Substitutions in a nanobody modelled against a PatA-like protein

The target is a PatA-like N-terminal domain-containing protein from Leptolyngbyaceae, and the sequence used may cover just one domain. Its site combines strands bearing tyrosines, a valine and an arginine with helices that mix hydrophobic and polar side chains.

Target sequence: MNPEMTKLTHDLMALSQQRATGELVVRYKNEAVPAWKLYFYMGRLVYATGGSHSVRRWYRAIKQHCPDLLNSSWLNNANATEQPWEVDLLNQMVAQNLITTAQAKLITQSIVQEVMFALIEETVPDQSVETQCQNCPT

Starting nanobody (VHH): DVQLQESGGGLVQAGGSLRLSCAASGSNFRIIYAGWWRQAPGKEREFVARIFSTGSTYLADSVKGRFTISIDSAENTLALQMNRLKPEDTAVYYCFAFDFGFYWGQGTQVTVSS

This is the structural model for those sequences.
């Protein structure tokens, strides 16, 4: 495991051990790549998003878990610019009975798994990763 | 399983105020995403307000300037302060929270008389 991945792993383990609640922002040295955002509650990872290709990741999760909605009006969501916009969309879809709470959980799981995999795959030797925990307890 | 329970609903005259609260067992509503939806009889559910872990809030246009969503740090509960209530605010109010999926309360009735 490269040194940058070891640092990220230690930071994640420390947040878990501290039972942190908050947002961990992970930035690459190359500021052209959007930051990743990991959300914790009492040391548990409860959501993850950001990075490149978040819309394509969203489409993949929808296609996998509720493909009948690919032609729905989800593209008409007016607040897609606010992060994490995926949770706003999931909330609307559950509230309007377009998906079940179980489907929302599966979609969330797919998104989180893809983000975590991308973090591991895209963190290479010689590329520094910066982390900052916002609203975390001290 | 997380269980959410709303409180603070009731009957109030137009122009009045109410404060709704939502409590969850072992939950912190500041973590990522929590808020309120409402449903009047015979109508679709209507979004009211939500709050993100960053402190960011978003309110529906119909309640903006009248309602405030917050986390009550003393009680560790989600709160909705409703001021200048109108008869069209009459509905059952449901809280929700996101914790790797969504959890919903059973609802509390708010009735605004003219």
């Amino acid at each position: 495991m490269n040194p940058e991945m070891t640092k990220l792993t230690h930071d994640l383990m420390a947040l878990s051990q501290q039972r942190a609640t908050g947002e961990l922002v992970v930035r690459y040295k190359n500021e052209a790549v959007p930051a990743w955002k990991l959300y914790f509650y009492m040391g548990r990872l409860v959501y993850a998003t950001g990075g490149s290709h978040s819309v394509r990741r969203w489409y993949r999760a929808i296609k996998q878990h509720c493909p009948d909605l690919l032609n729905s009006s989800w593209l008409n969501n007016a607040n897609a610019t606010e992060q994490p916009w995926e949770v706003d969309l999931l909330n609307q879809m559950v509230a309007q009975n377009l998906i079940t709470t179980a489907q929302a959980k599966l979609i969330t799981q797919s998104i989180v798994q893809e983000v975590m995999f991308a973090l591991i795959e895209e963190t290479v030797p010689d590329q520094s990763v910066e982390t900052q925990c916002q609203n975390c307890p001290t | 399983d997380v269980q959410l329970q709303e409180s603070g609903g009731g009957l109030v005259q137009a122009g009045g105020s109410l404060r709704l609260s939502c409590a969850a067992s072992g939950s912190n509503f500041r973590i990522i995403y929590a808020g309120w939806w409402r449903q009047a009889p015979g109508k679709e559910r209507e979004f009211v307000a939500r709050i993100f872990s960053t402190g960011s809030t978003y309110l529906a246009d119909s309640v903006k300037g009248r309602f405030t969503i917050s986390i009550d740090s003393a009680e560790n509960t989600l709160a909705l302060q409703m001021n200048r209530l109108k008869p069209e605010d009459t509905a059952v109010y449901y809280c929700f929270a996101f914790d790797f999926g969504f959890y919903w309360g059973q609802g509390t009735q708010v009735t605004v008389s003219s």

Each chain is numbered sequentially, without an antibody numbering scheme. All structures and effects on binding are computed predictions, not measurements.

In the starting binder, the CDR3 phenylalanines F96, F98, F100 and F102 lie across a surface that includes target V46, V87, N91 and T108. Binder D99 forms a salt bridge with target R44, while binder Y33 and R50 engage target D88. Each mutant is built on and compared with the template, the best design so far.

The first mutant, Y33L with R50Y and F96S, underperforms greatly in silico. It removes the CDR1 hydrogen bond and CDR2 salt bridge to target D88, along with a ring resting on target N91. No reliable bound arrangement emerges, and the three effects cannot be separated.

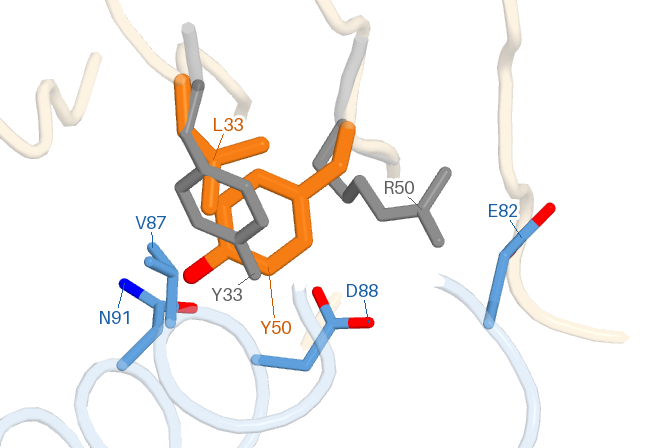
Y33L and R50Y are overlaid on the template's pose near target D88 and N91, with old side chains gray, new ones orange and target residues blue. The close-ups each come from a single predicted structure, whose polar contacts are dashed; some don't hold up in repeat predictions, and the text doesn't count them.

R30S, in CDR1, is predicted to improve binding and is carried forward. The arginine only grazes target N135, whereas serine sits against target Y41. Binder Y33 gains contact with target P84 and binder F52 with target Y39, although binder N28 loses its backbone hydrogen bond to target Y41. The benefit may come from the loops settling differently.

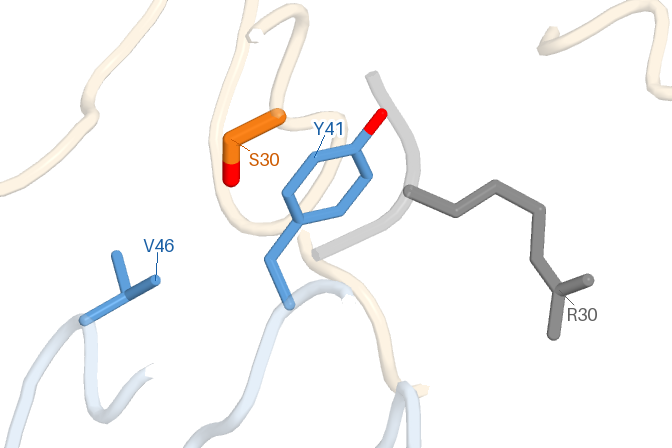
R30S is shown in the new pose beside target Y41 and V46.

Together, F29I, D99V and F102K are predicted to impair binding severely. In the template, F29 makes a backbone hydrogen bond to target Y41, D99 pairs with target R44, and F102 covers target V87, L90 and N91. The mutant cannot be placed with confidence. Losing a salt bridge and bringing a charge to hydrophobic residues are both plausible costs.

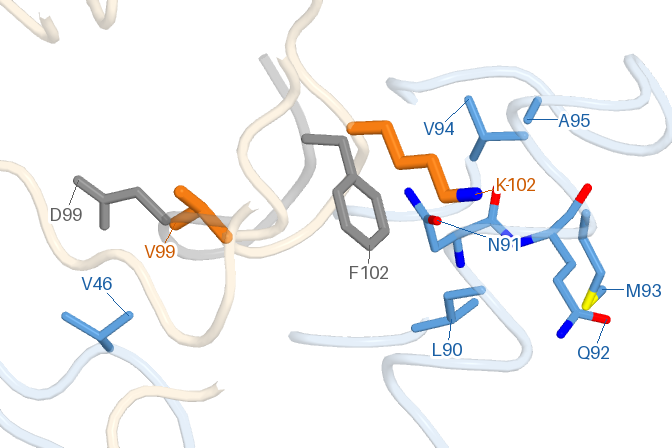
F102K and D99V are overlaid on the template's pose near target V46, L90 and N91.

The mutant with N28F, S30V and F100L underperforms in silico. Binder F28 and V30 merely brush target Y41, which S30 had rested against. Leucine at 100 keeps target V46 and T108 but loses Q109 and V112, suggesting that it is too small to span this patch.

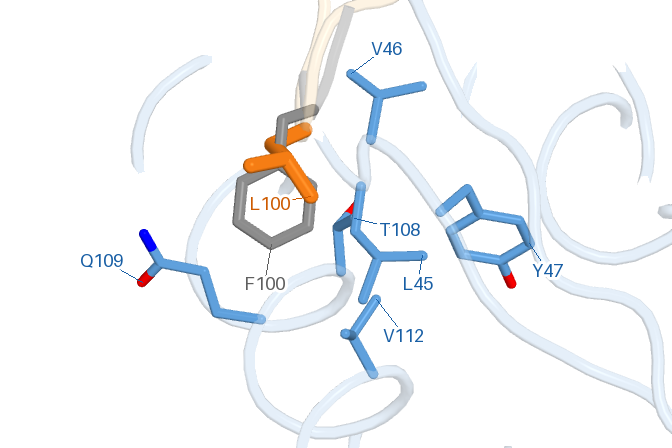
F100L appears with target V46, T108, Q109 and V112.

Combining Y33F, F52L and S53N is predicted to weaken binding greatly. Binder Y33 loses the hydroxyl that bonds to target D88, and F52 the ring lying on target Y39 and P84, while S53 had only skimmed target N135. The placement is too uncertain to reveal new contacts.

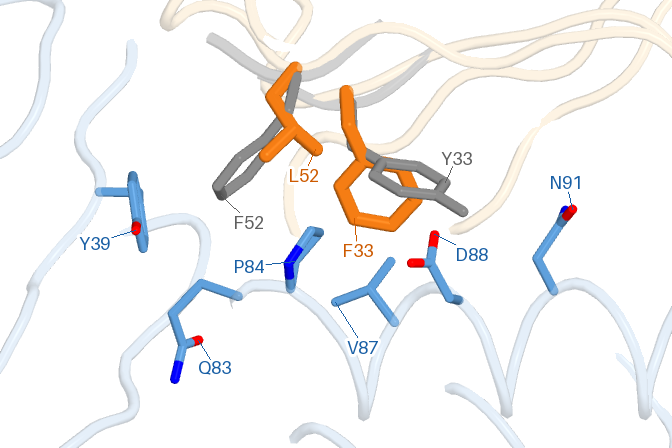
Y33F and F52L are overlaid on the template's pose near target Y39, P84 and D88.

With N28T, Y33F and G101Y, the binder underperforms by a wide margin in silico and docks differently. Its residue 33 leaves target P84, V87 and D88 for I120, its Y101 reaches target S16, G43 and R44, and its T28 has no stable partner. New contacts need not make up for an abandoned arrangement.

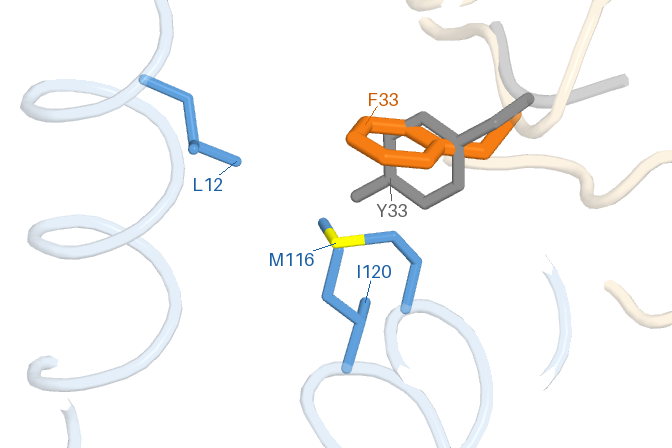
Y33F is shown in the new pose with target L12, M116 and I120.

I32T, F100Q and G101N are predicted to impair binding heavily. Polar side chains replace those lying on target Y39 and on the target patch around V46 and V112, while asparagine adds bulk near target K105 and T108. No dependable complex results, perhaps because hydrophobic packing is lost.

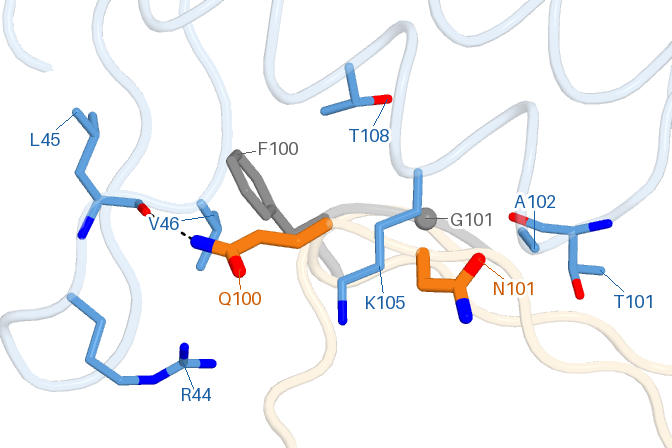
F100Q and G101N are drawn with target V46, K105 and T108.

The combination of I32L, Y33N and F100G underperforms sharply in silico. It reshapes the side chain touching target Y39, removes the tyrosine over target V87 and D88, and leaves nothing to cover target V112 and its neighbours. With no trustworthy pose, the missing rings are only suspects.

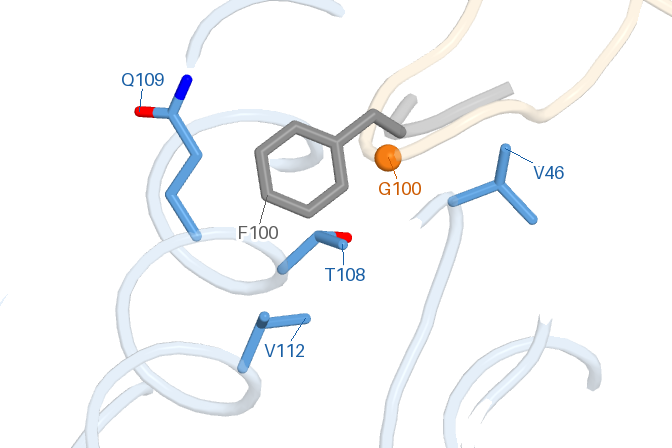
F100G is shown with target V46, T108, Q109 and V112.

Y33R, D99I and G101R are predicted to weaken binding greatly. The tyrosine bond to target D88 and the salt bridge to target R44 can no longer form, and binder R101 may be repelled by target K105. Arginine at 33 could in principle pair with target D88, but no credible pose supports this.

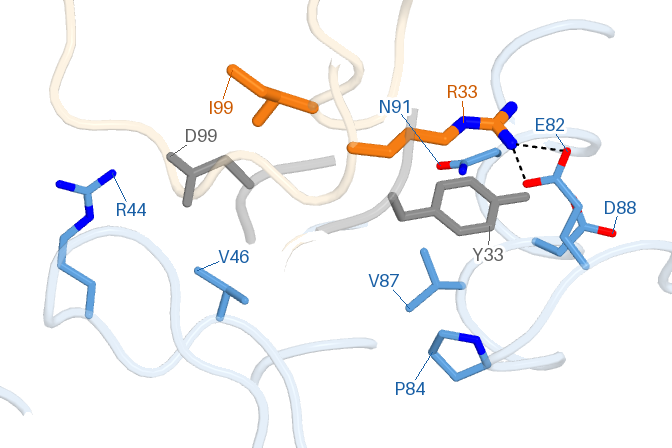
Y33R and D99I appear with target R44, V87 and D88.

On its own, F96L is predicted to impair binding severely. The phenylalanine lies against target N91, and with leucine the binder finds no convincing placement. Hydrophobicity alone seems insufficient, and the flat ring may also brace the base of CDR3.

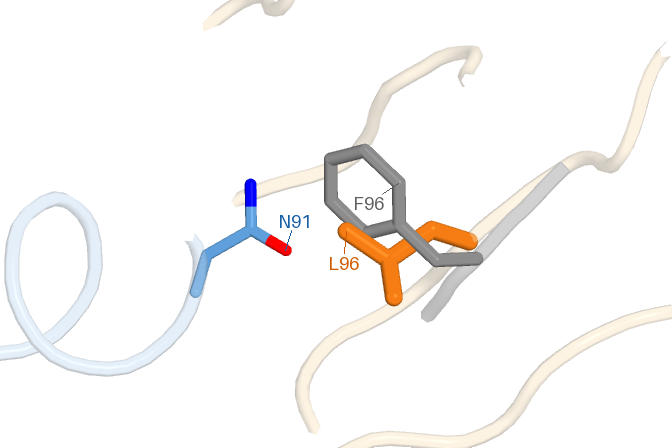
F96L is shown beside target N91.

The mutant carrying I32L, Y33F and T54S underperforms greatly in silico. Binder L32 still meets target Y39, and residue 54 trades a glancing contact with target E23 for one with N135. Binder F33 stays on target V87 and D88 but cannot hydrogen bond to the carboxylate. That missing hydroxyl is the likeliest cause, though it is not tested alone.

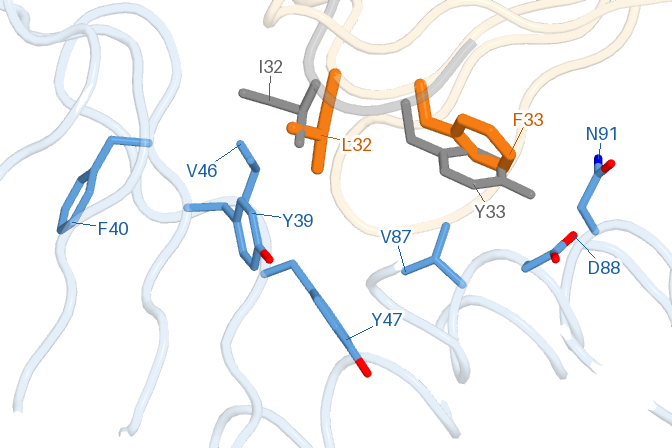
Y33F and I32L are drawn with target Y39, V87, D88 and N91.

N28E, I32L and F52Y are predicted to strengthen binding, and this mutant becomes the template. Binder E28 gains a backbone hydrogen bond to target R44, and residue 32 moves from target Y39 to V46. Residue 52 leaves target Y39 and P84 for E82 and D88, hydrogen bonding to the latter. Another donor plausibly suits this acidic patch, but the gain belongs to the set.

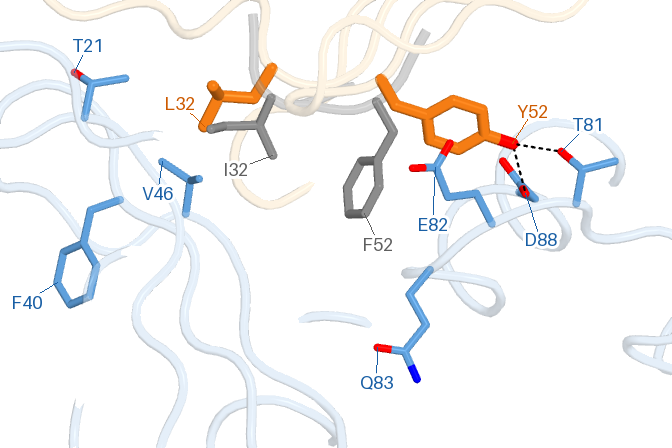
F52Y and I32L are shown with target V46, E82 and D88.

Adding E28D, S30K and S53N gives a mutant that outperforms the template in silico and replaces it. Binder D28 now rests on target Y41, while K30 leaves that ring and grazes target Q134, and N53 lightly meets target E23 and Y39. Binder G26 takes over the backbone bond to target R44, and binder I31 and L32 gain target V46 and Y47 respectively. CDR1 as a whole seems to fit the strands more closely.

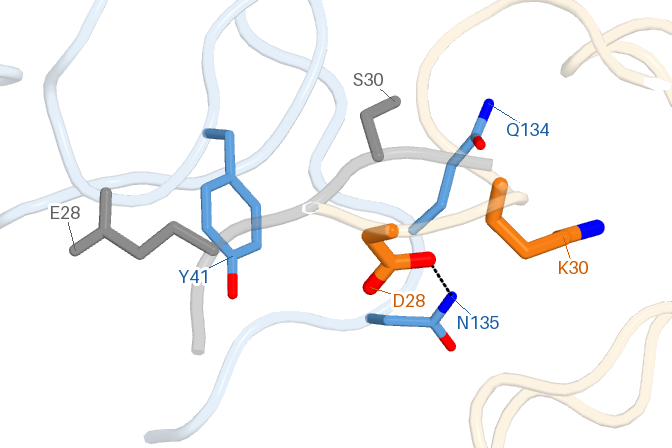
E28D and S30K appear in the new pose near target Y41, Q134 and N135.

F98G alone is predicted to weaken binding drastically. The ring bridges target Y47, V87 and T108, whereas glycine holds no lasting contact. The binder shifts and loses CDR1 contacts too, suggesting that F98 anchors the wider interface.

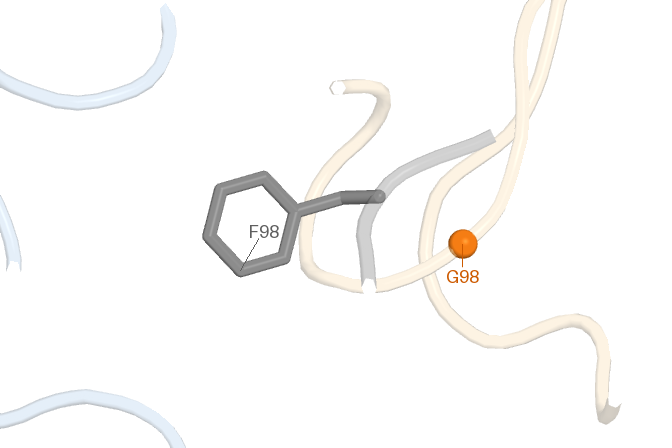
F98G is shown in the new pose, with no target residue close enough to draw.

The single substitution S27R underperforms by a large margin in silico. Serine only skims target Y41 and R44, and arginine finds no steady partner. Binder G26 loses its bond to target R44, and packing on target T21 and V46 also suffers. Added bulk or repulsion from target R44 may displace the loop.

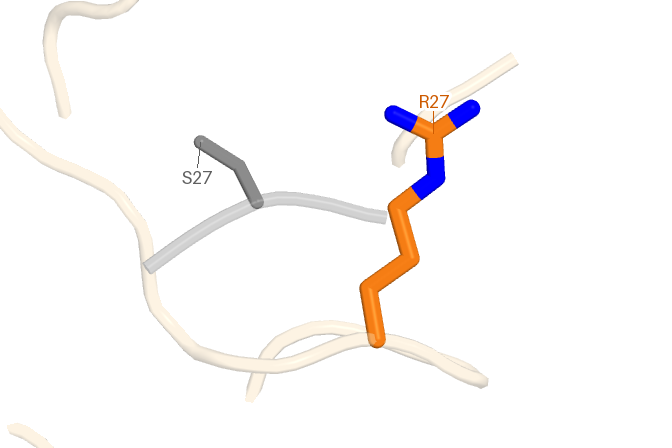
S27R is shown in the new pose, with no target residue within drawing distance.

D28N, L32I and G101Y are predicted to impair binding greatly. Binder residues 28 and 32 keep their partners and Y101 settles against target K105, so the local contacts explain little. Elsewhere, binder G26 and I31 lose target R44 and T21 respectively, hinting at a disturbed CDR1.

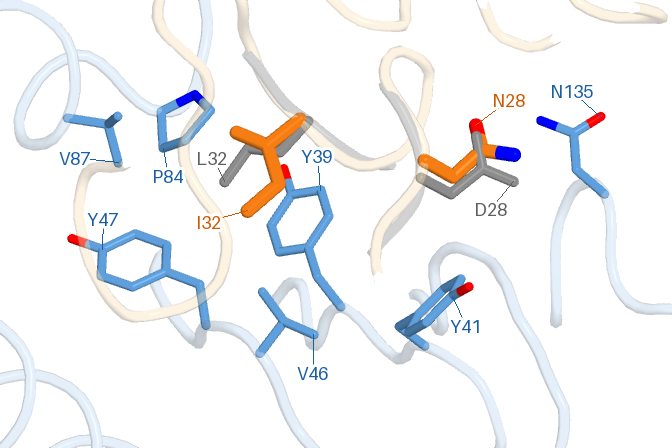
L32I and D28N are drawn with target Y39, Y41, Y47 and P84.

A mutant with L32Y, S56R and Y58D underperforms in silico. Binder residue 32 moves from target Y39, Y47 and P84 to Y41 and V46. Binder R56 gains a salt bridge with target E82, but residue 58 gives up its hydrogen bond and packing there and puts a negative charge near target D88. These costs may outweigh the new ion pair.

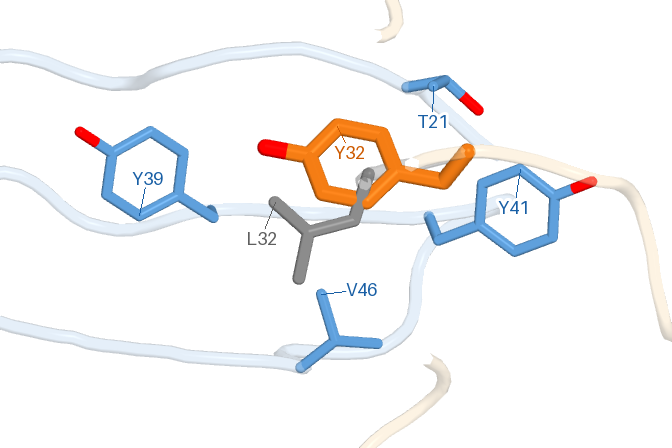
L32Y appears in the new pose with target Y39, Y41 and V46.

G26S, F96I and F100L are predicted to weaken binding severely. The backbone bonds from binder 26 to target R44 and from binder 100 to target V46 survive. However, I96 scarcely reaches target N91, and L100 loses target T108, Q109 and V112, which points to lost aromatic packing.

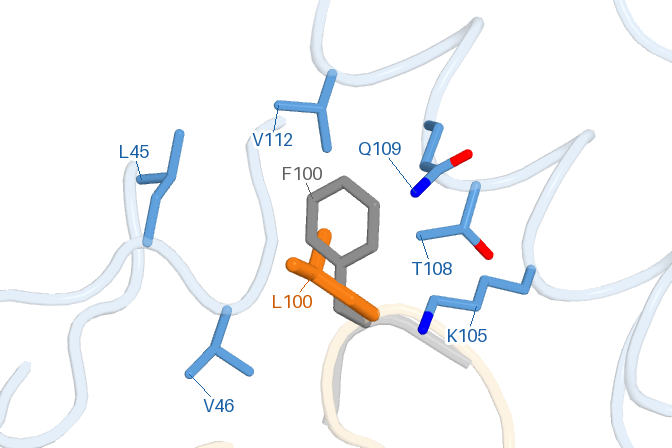
F100L is shown with target V46, T108, Q109 and V112.

The best design is the template produced by E28D, S30K and S53N. It differs from the start by N28D, R30K, I32L, F52Y and S53N, and far outperforms it in silico, with a confidently modelled interface.

Final nanobody: DVQLQESGGGLVQAGGSLRLSCAASGSDFKILYAGWWRQAPGKEREFVARIYNTGSTYLADSVKGRFTISIDSAENTLALQMNRLKPEDTAVYYCFAFDFGFYWGQGTQVTVSS

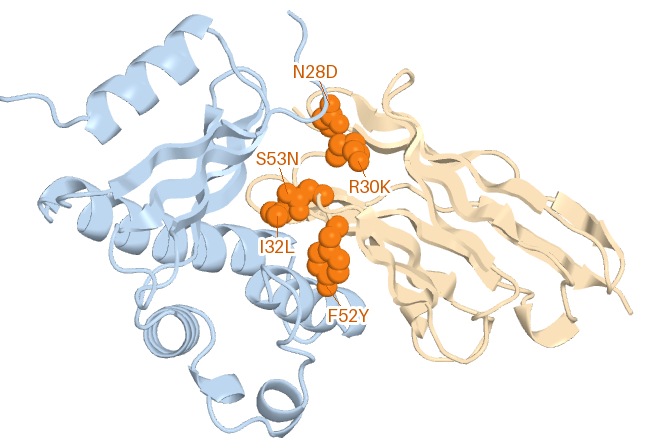
The final complex shows the target in pale blue and the binder in pale orange, with side chains that differ from the start as orange spheres.

The predictions favor an aromatic CDR3: F96 on target N91, F98 between target Y47, V87 and T108, F100 across target V46 and V112, and F102 by target L90. Single substitutions support F96 and F98, while the others were changed only in combinations. Framework W37 and W104, never varied, extend this surface around target A95.

They also favor complementary polar groups, with binder Y33 and R50 at target D88, tyrosines 52 and 58 by target E82, and D99 opposite target R44. CDR1 fares best lying close to the strands, with hydrophobic I31 and L32 and a backbone bond to target R44. The changes to avoid are shrinking the CDR3 rings and placing arginine at 27 and, on the weaker evidence of combined substitutions, removing the Y33 hydroxyl, enlarging G101 or bringing an acid close to target D88.